Side-chain substitutions in an antibody against a bacterial ArsR-type domain

The surface this antibody covers is a patch of helices and connecting loops, where nonpolar side chains lie among serines, threonines and charged residues. It belongs to a bacterial HTH arsR-type domain-containing protein. All structures and outcomes here are computed predictions, and none has been measured in a laboratory.

The target sequence is: MNLLKINKVLANQTRLDILKWLKNPEKNFPPHQDIKHFDFGVCVNNIRDKSGLSQSTISLYMSTMENVKLVILTRVGKWSYYKRNEETIANYLAEISKQLI

The starting antibody Fv is: VH: QVQLVQSGAEVKKPGASVKVSCKASGYTFEDYIIEWVRQAPRQGLEWMGEIEPLLGITRLNQKFKDRVTMTRDTSTSTVYMELSSLRSEDTAVYYCARRDERGAMDYWGQGTLVTVSS VL: DIVMTQTPLSLSVTPGQPASISCRSSQSLVGRYGYIFLYWYLHKPGQPPQLLIYEASKRASGVPDRFSGSGSGTDFTLKISRVEAEDVGVYYCMQGFDNPLTFGGGTKVEIK

Modelled complex:
């Protein structure tokens, strides 16, 4: 686990907000018109919509978080869905506790 | 405020390589994609590729994929574009530009003239 | 690749008169939630390109209101209500919908 790299990725308010929103997707997002559940997470277009940022910015942010395994990408047809990677988040918190506490 | 400052003009022979630098200031370097766009004499604008500076992920125009390398140095807030196996048709002004959150290229470097001649 | 076609190739305009530039894309530039990935740039002689319009119709900061953009889907227009000497240069549309990013061929605007 590259702790410094994850810290850098989390050092952005929008990326933090996205992780918070993905914790309760049914409270924060409408279901996608083609997939009415959140088993794969949230479609990138809905994340863009809630953030108010461009498609290219949100796509970059999601790729950045996925690269450090904070989120999991699932492709369904032409759609990209993202959900939290709870294993990575838990391991990150454990490592932070080990090094700072 | 936001500023992109590029390295100076270069004269190269066919077959050589050129590496152009673009130093950013006035914003959080790692939060914005840097685009590379060139313009040959009497030609339009041509997108070469982009780099996201936080992780160094690149997306390159397939036309240049085997000849172009893009890197960055986060400690100096600088991106680099290297074009190898130069040809005379690579004679152009090369621009770096910041892509903002709207997907627009809102700030551009001053341009770097690369001349390829024997 | 998305092909961007601009017309006309050049305009010669009397100062104070309007100008209109057309841009057509080979596929829709409208995202599923209504975002329009169409941008206009002005390339003045001796300067780098500058952003004029984003999202087809929104003026960038510092751009005079005599510039207006319109259109959706595949057909877009940039209008200058009263051309001034400082507006001389080559105008480019650009699509940001898909990589590679592509520009129109440019429209040269001159004062006569």
């Amino acid at each position: 686990m590259n702790l410094l790299k994850i810290n850098k990725v989390l050092a952005n308010q929008t990326r933090l907000d996205i992780l918070k929103w993905l914790k309760n997707p049914e409270k924060n997002f409408p279901p996608h018109q083609d997939i009415k559940h959140f088993d794969f997470g949230v479609c990138v277009n809905n994340i863009r919509d809630k953030s108010g940022l461009s498609q290219s910015t949100i796509s970059l942010y999601m790729s950045t978080m996925e690269n450090v395994k904070l989120v999991i990408l699932t492709r369904v047809g032409k759609w990209s869905y993202y959900k939290r990677n709870e294993e990575t988040i838990a391991n990150y918190l454990a490592e932070i506790s080990k090094q700072l506490i | 405020q936001v500023q992109l400052v590029q390295s100076g003009a270069e004269v190269k022979k066919p077959g050589a390589s050129v590496k152009v630098s673009c130093k950013a200031s006035g914003y959080t370097f790692e939060d914005y994609i840097i685009e590379w766009v060139r313009q040959a004499p009497r030609q339009g604008l041509e997108w070469m590729g982009e780099i996201e500076p936080l992780l160094g992920i690149t997306r390159l125009n397939q036309k240049f994929k085997d000849r172009v390398t893009m890197t960055r140095d986060t400690s100096t807030s600088t991106v680099y574009m290297e074009l190898s196996s130069l040809r005379s048709e690579d004679t152009a002004v090369y621009y770096c530009a910041r892509r903002d959150e709207r997907g627009a290229m809102d700030y551009w470097g001053q341009g770097t003239l690369v001349t390829v001649s024997s | 690749d998305i092909v961007m076609t601009q017309t006309p190739l050049s305009l010669s305009v009397t100062p104070g008169q309007p100008a209109s530039i057309s841009c057509r894309s080979s596929q829709s530039l409208v995202g599923r939630y209504g975002y329009i990935f169409l941008y206009w740039y002005l390339h003045k002689p001796g300067q780098p390109p500058q952003l004029l319009i984003y999202e087809a119709s929104k003026r960038a900061s510092g751009v005079p209101d005599r510039f207006s953009g319109s259109g959706s889907g595949t057909d877009f227009t940039l209008k200058i209500s009263r051309v001034e000497a400082e507006d001389v240069g080559v105008y480019y549309c650009m699509q940001g919908f898909d990589n590679p990013l592509t520009f129109g061929g440019g429209t040269k605007v001159e004062i006569k």

Residues are numbered sequentially along each chain, without an antibody numbering scheme, and the antibody's are marked heavy or light. Each variant is built on and compared with the reference, the best design so far.

The first variant carries light Phe37Tyr in CDR-L1, where the phenylalanine rests against target Gln55. Predicted affinity is lower. The variant cannot be placed reliably on the target, so its contacts are unknown, but the added hydroxyl may be hard to accommodate in this starting arrangement.

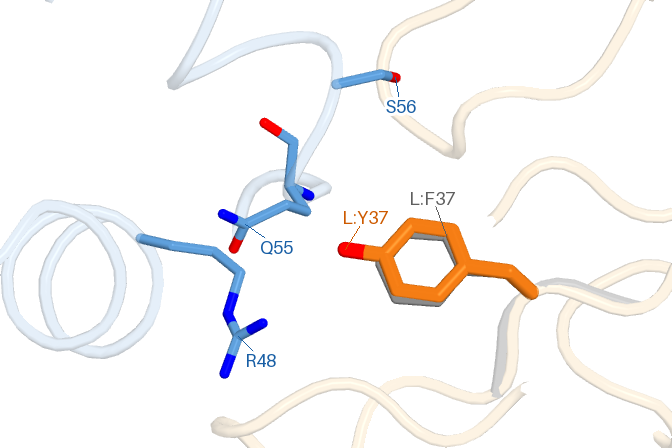
Light Phe37Tyr is overlaid on the reference pose near target Arg48, Gln55 and Ser56, with the old side chain gray, the new one orange and target residues blue. Here and below, any dashes link polar atoms that lie close in one sampled model; the discussion ignores those that don't recur across predictions.

The next variant combines heavy Ile33Asp, Asp100Asn and Glu101Trp. In CDR-H1, Ile33 lies against target Leu60. In CDR-H3, Asp100 grazes target Thr57, while Glu101 touches target Leu53 and hydrogen-bonds through its backbone to Ser54 and Thr57. The combination comes out behind in the prediction, with no dependable pose. A charge beside a leucine or a bulky indole in a closely fitted loop could be responsible.

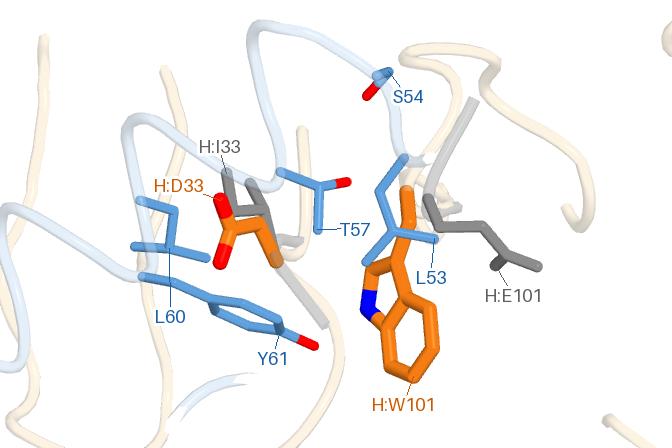
Heavy Glu101Trp and Ile33Asp are overlaid on the reference pose beside target Leu53, Ser54, Thr57 and Leu60.

Heavy Glu52Thr changes a CDR-H2 residue that also leans on target Leu60. This variant is predicted to bind more weakly. Its placement is uncertain, though the short, branched threonine may lack the reach to cover that leucine.

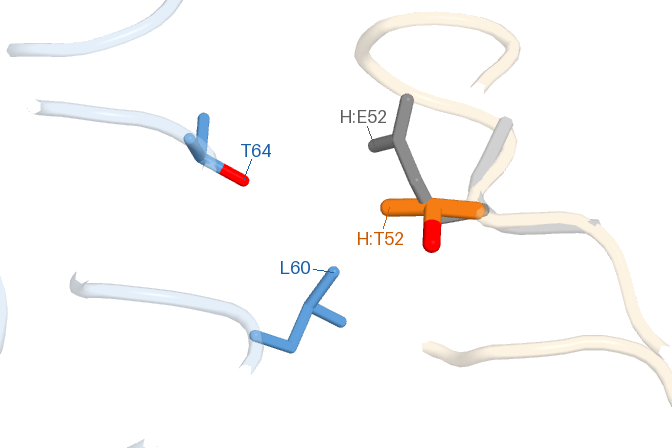
Heavy Glu52Thr is overlaid on the reference pose near target Leu60 and Thr64.

Heavy Asp31Phe, heavy Asp100Tyr and light Tyr33Ser come together. Heavy Asp31 forms a salt bridge with target Arg15, heavy Asp100 brushes target Thr57, and light Tyr33 lies across target Asn45, Arg48 and Asp49. The predicted effect is negative, and no clear pose emerges. Losing the charge pair or the aromatic surface could each explain it.

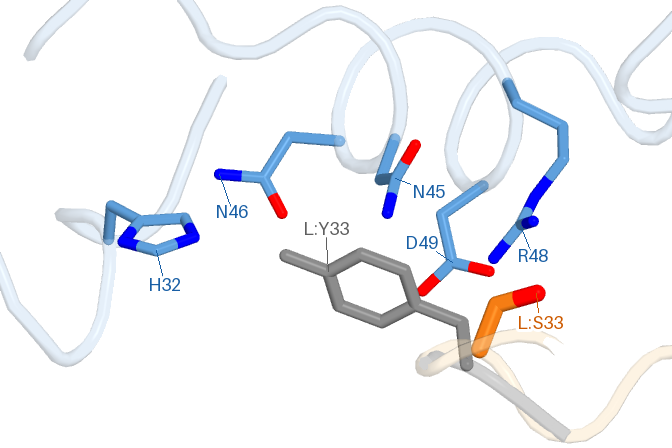
Light Tyr33Ser is overlaid on the reference pose beside target Asn45, Arg48 and Asp49.

Another variant joins heavy Ile33Leu, Leu54Arg and Leu55Ile. On the target, Leu60 meets heavy Ile33, Lys8 and Val9 meet heavy Leu54, and Lys5, Thr64 and Asn67 meet heavy Leu55. Predicted affinity falls, without a trustworthy model of the complex. Arginine near the target's lysines is a plausible cause, although altered branching at the other positions may also matter.

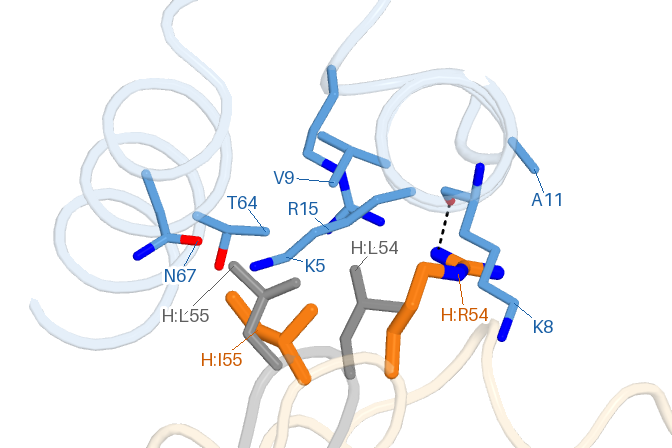
Heavy Leu54Arg and Leu55Ile appear with target Lys5, Lys8, Val9, Thr64 and Asn67.

Heavy Leu55Lys alone replaces the leucine touching target Lys5, Thr64 and Asn67. It comes out behind in the prediction, so the starting design is still the reference. The new contacts cannot be read with confidence, but trading nonpolar packing for a positive charge near target Lys5 is probably unfavorable.

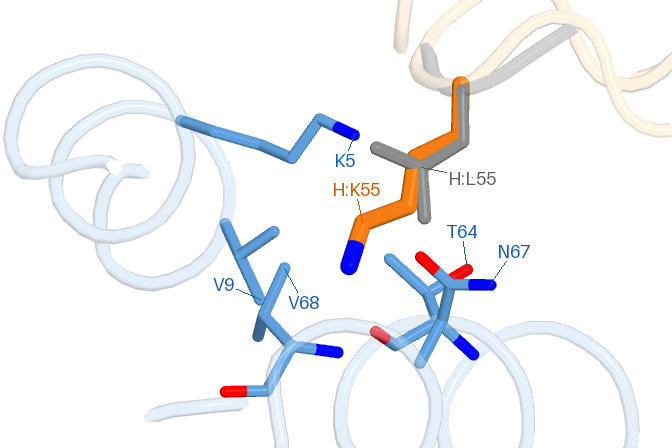
Heavy Leu55Lys is overlaid on the reference pose among target Lys5, Val9, Thr64 and Asn67.

Next come heavy Glu52Leu, heavy Asp100Thr and light Tyr35His. The glutamate contacts target Leu60, the aspartate skims target Thr57, and the CDR-L1 tyrosine sits against target Ser54. This variant is predicted to bind far more tightly and becomes the reference. Heavy Leu52 covers target Leu60 and Tyr61, heavy Thr100 remains marginal, and light His35 meets target Gly52. Elsewhere, heavy Ile57 reaches target Asn67, heavy Arg59 reaches target Ser59, and heavy Glu101 gains a hydrogen bond to target Asn12. Leucine likely suits the nonpolar patch better than charged glutamate or short threonine, but its contribution cannot be separated from the others.

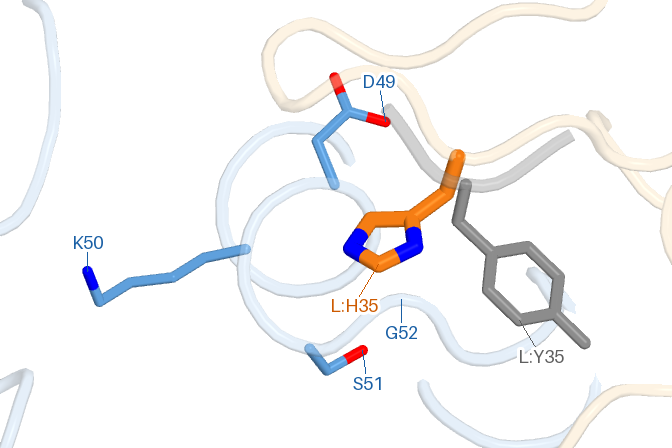
Light Tyr35His appears near target Asp49, Lys50, Ser51 and Gly52, with the earlier antibody overlaid on the variant's pose.

On this reference, heavy Ile33Val and Arg59Thr accompany light Phe97Tyr. Heavy Ile33 touches target Thr57 and Leu60, and heavy Arg59 touches target Ser59 and Leu60. Light Phe97, in CDR-L3, holds target Arg48 through packing and a backbone hydrogen bond. Predicted affinity is about the same, and the reference stays. The tyrosine adds a hydrogen bond to Arg48, while valine keeps only Leu60 and threonine hardly reaches it. Gains and losses may cancel.

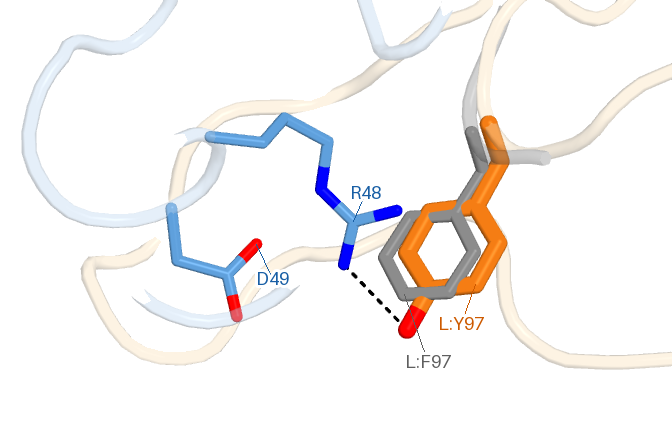
Light Phe97Tyr is shown with target Arg48 and Asp49.

Heavy Leu55Thr puts a small polar residue where leucine meets target Lys5, Thr64 and Asn67. The predicted effect is negative. Threonine touches and hydrogen-bonds to Thr64 but gives up Lys5 and Asn67, and heavy Glu101 loses its hold on target Thr57. Together with the lysine variant, this suggests that leucine's broad nonpolar contact is worth more here than a polar group.

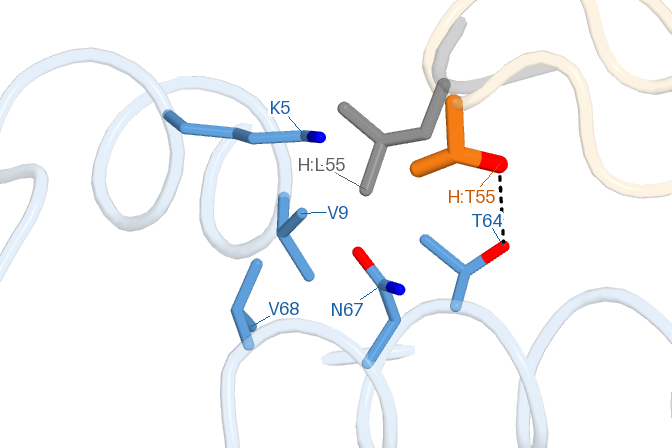
Heavy Leu55Thr is shown among target Lys5, Val9, Thr64, Asn67 and Val68.

Heavy Arg102Gln alters a CDR-H3 residue in only glancing contact with target Gly52, Leu53 and Ser54. The prediction is essentially unchanged, and the substitution is not kept. Glutamine settles against Leu53, so the arginine's charge seems to contribute little.

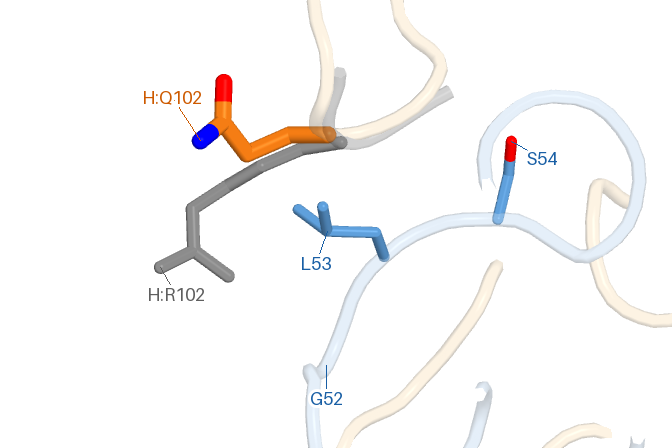
Heavy Arg102Gln appears beside target Gly52, Leu53 and Ser54.

Light Phe37Tyr is tried on the current reference, where the ring lies against target Arg48, Gly52, Leu53 and Ser54. It comes out level in the prediction, and phenylalanine stays. Tyrosine hydrogen-bonds to the backbone of Leu53 and keeps the packing except at Gly52. The same substitution was unfavorable in the starting design, so its effect appears to depend on the ring's surroundings.

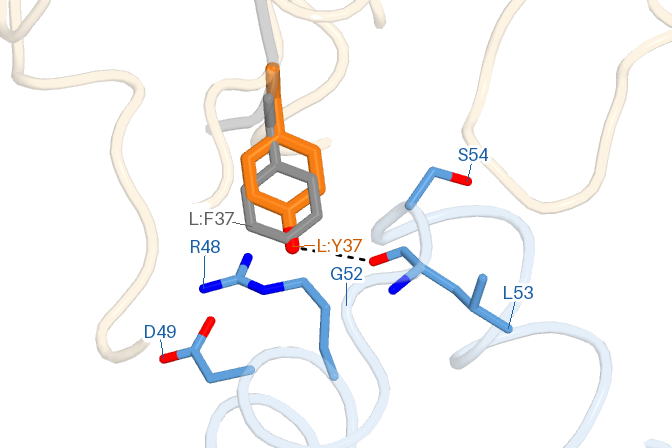
Light Phe37Tyr is shown with target Arg48, Gly52, Leu53 and Ser54.

Heavy Thr58Tyr is combined with light Tyr33Asp and Asp98Thr. Heavy Thr58 and light Asp98 scarcely reach target Leu60 and Gln55, respectively. Light Tyr33 now hydrogen-bonds to the backbone of target Asn28 and rests on Asp49 and Lys50. Predicted affinity holds steady, and nothing is carried forward. The peripheral positions remain peripheral, and light Asp33 retains only target Asp49. The tyrosine's contacts seem dispensable, at least in this combination.

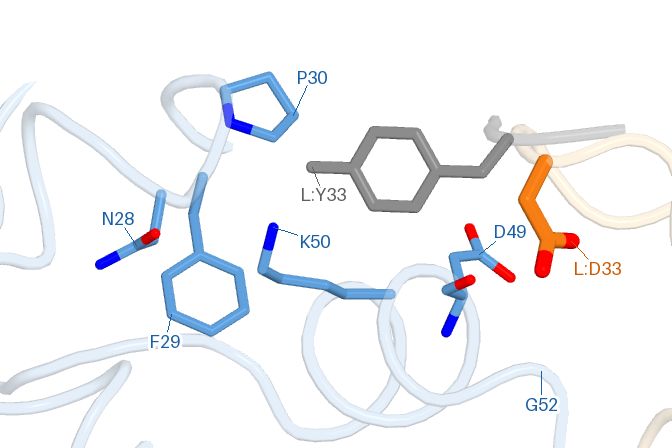
Light Tyr33Asp appears with target Asn28, Pro30, Asp49 and Lys50.

The following variant carries heavy Leu54Tyr with light Gly31Gln and Tyr33Arg. The leucine sits on target Lys8 and Val9, the glycine grazes target Asp49, and the tyrosine contacts target Asn28, Asp49 and Lys50. It is predicted to bind far more weakly. Heavy Tyr54 touches target Lys5 and Lys8 but leaves Val9, and heavy Glu50 loses its hydrogen bond and packing with target Ser56. Both new light residues hydrogen-bond to the target backbone, apparently without compensating. The larger ring may displace CDR-H2, though no variant isolates it.

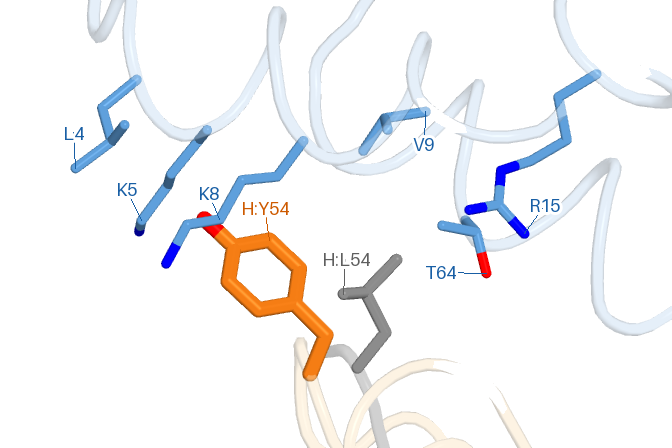
Heavy Leu54Tyr is shown near target Lys5, Lys8, Val9 and Arg15.

Light Leu101Thr changes a CDR-L3 residue that only brushes target Ser56. Predicted affinity is much higher, and this variant becomes the reference. Threonine touches Ser56 just as lightly, while heavy Leu55 gains target Val9 and heavy Arg99 loses a hydrogen bond to target Ser54. These contacts do not explain so large an effect.

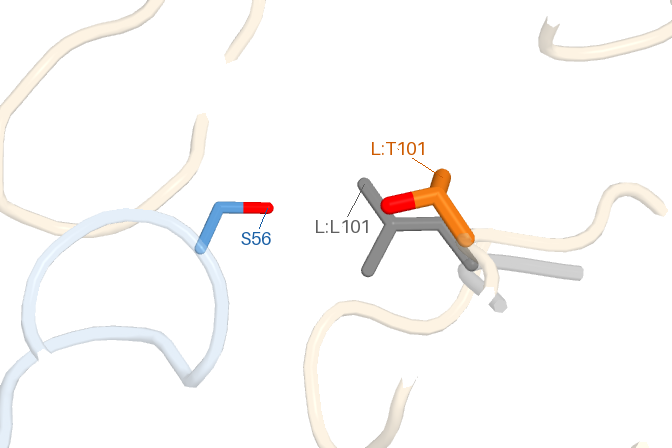
Light Leu101Thr appears beside target Ser56.

Heavy Glu50Leu replaces a CDR-H2 glutamate that hydrogen-bonds to target Ser56 and lies against both Ser56 and Leu60. The variant comes out far behind in the prediction. Leucine preserves the packing but cannot make the hydrogen bond, and heavy Glu101 loses backbone bonds to target Ser54 and Thr57. Target Ser56 probably needs a polar partner, which would explain why an exchange accepted at heavy position 52 is costly so close by.

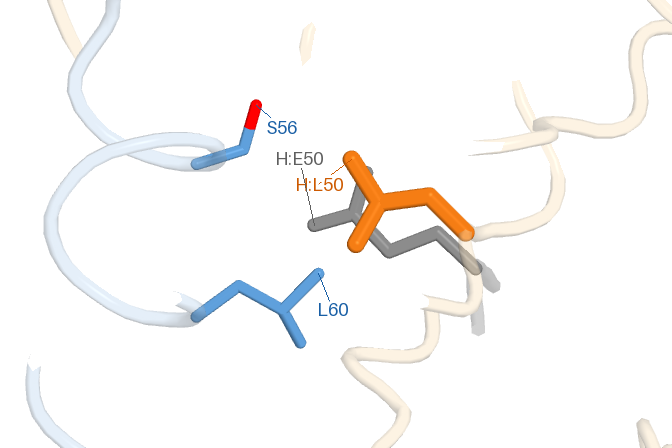
Heavy Glu50Leu is shown with target Ser56 and Leu60.

Heavy Arg59Asn, Arg99Asn and Gly103Ala are made together. Both arginines hydrogen-bond to target Ser56, the first also covers target Ser59 and Leu60, and the CDR-H3 glycine skims target Ser54. The predicted effect is positive, making this the reference. Heavy Asn99 hydrogen-bonds to target Thr57, heavy Asn59 makes only faint contact, and heavy Ala103 has no consistent partner. Heavy Ile33, Trp47 and Leu52 gain packing on target Tyr61, Ser56 and Thr64, respectively, although heavy Glu101 loses backbone bonds to target Ser54 and Thr57. Removing the long arginines may let the surfaces settle closer, but the credit belongs to the set.

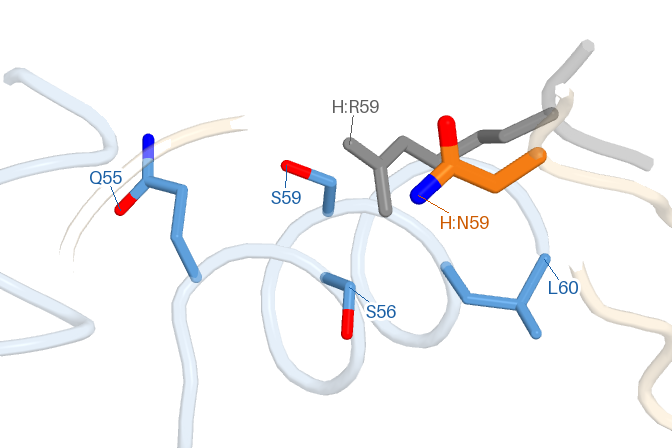
Heavy Arg59Asn appears near target Gln55, Ser56, Ser59 and Leu60.

Heavy Asn59Arg is paired with light Arg32Ser and Asn99Ile. Heavy Asn59 lies loosely by target Ser56, Ser59 and Leu60. Light Arg32 contacts target Pro30, Asn46 and Asp49, while light Asn99 touches target Ser56 and hydrogen-bonds to Ser59. Predicted affinity is about the same, so the reference stands. The restored arginine hydrogen-bonds to target Ser59 and Ser63, light Ser32 bonds to target Asp49, and light Ile99 rests on target Gln55 and Ser56. Heavy Ile57 loses target Ser63 and Thr64, so the changes may offset one another.

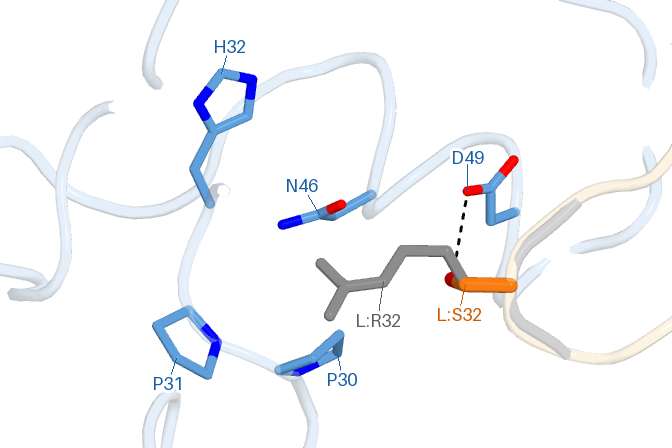
Light Arg32Ser is shown with target Pro30, Asn46 and Asp49.

The best design overall carries heavy Glu52Leu, Arg59Asn, Arg99Asn, Asp100Thr and Gly103Ala, with light Tyr35His and Leu101Thr. It is predicted to bind far more tightly than the start, and its interface is modelled with confidence.

Its sequence is: VH: QVQLVQSGAEVKKPGASVKVSCKASGYTFEDYIIEWVRQAPRQGLEWMGEILPLLGITNLNQKFKDRVTMTRDTSTSTVYMELSSLRSEDTAVYYCARNTERAAMDYWGQGTLVTVSS VL: DIVMTQTPLSLSVTPGQPASISCRSSQSLVGRYGHIFLYWYLHKPGQPPQLLIYEASKRASGVPDRFSGSGSGTDFTLKISRVEAEDVGVYYCMQGFDNPTTFGGGTKVEIK

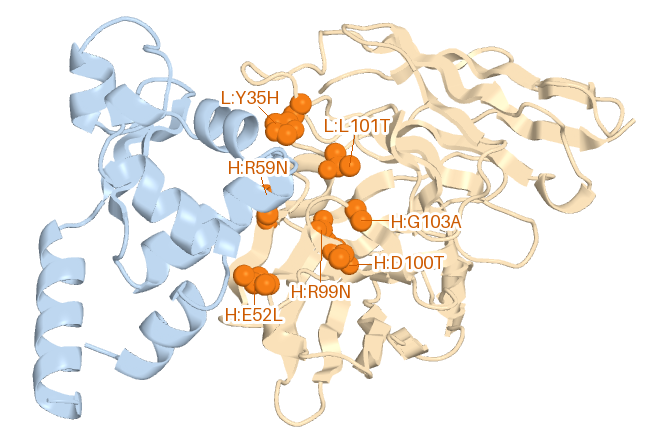
The whole final complex shows the target in pale blue and the antibody in pale orange, with side chains that differ from the start as orange spheres.

Against this target, the predictions favor an aliphatic core supplied by the heavy chain. Heavy Ile33 and Leu52 cover target Leu60 and Tyr61, while heavy Leu54, Leu55 and Ile57 extend the packing over target Lys5, Lys8, Val9, Thor64 and Asn67. Beside that core they favor polar partners: heavy Glu50 for target Ser56, heavy Asn99 for target Thr57, and heavy Glu101 for target Asn12, Thr14 and Tyr61. Among these, single substitutions give the clearest support to heavy Glu50 and Leu55.

The light chain supplies aromatic rings at positions 37 and 97 against target Arg48, and threonine is strongly preferred to leucine at light position 101, for reasons the contacts leave open. Heavy positions 59 and 102 and light position 32 appear more tolerant. The predictions argue against lysine or threonine at heavy 55, threonine at heavy 52 and loss of the hydrogen-bonding group at heavy 50. Less certainly, since the evidence comes from combinations, they also disfavor arginine or tyrosine at heavy 54. Above all, they favor preserving the nonpolar fit and the polar partner of target Ser56 over adding hydrogen bonds at the rim.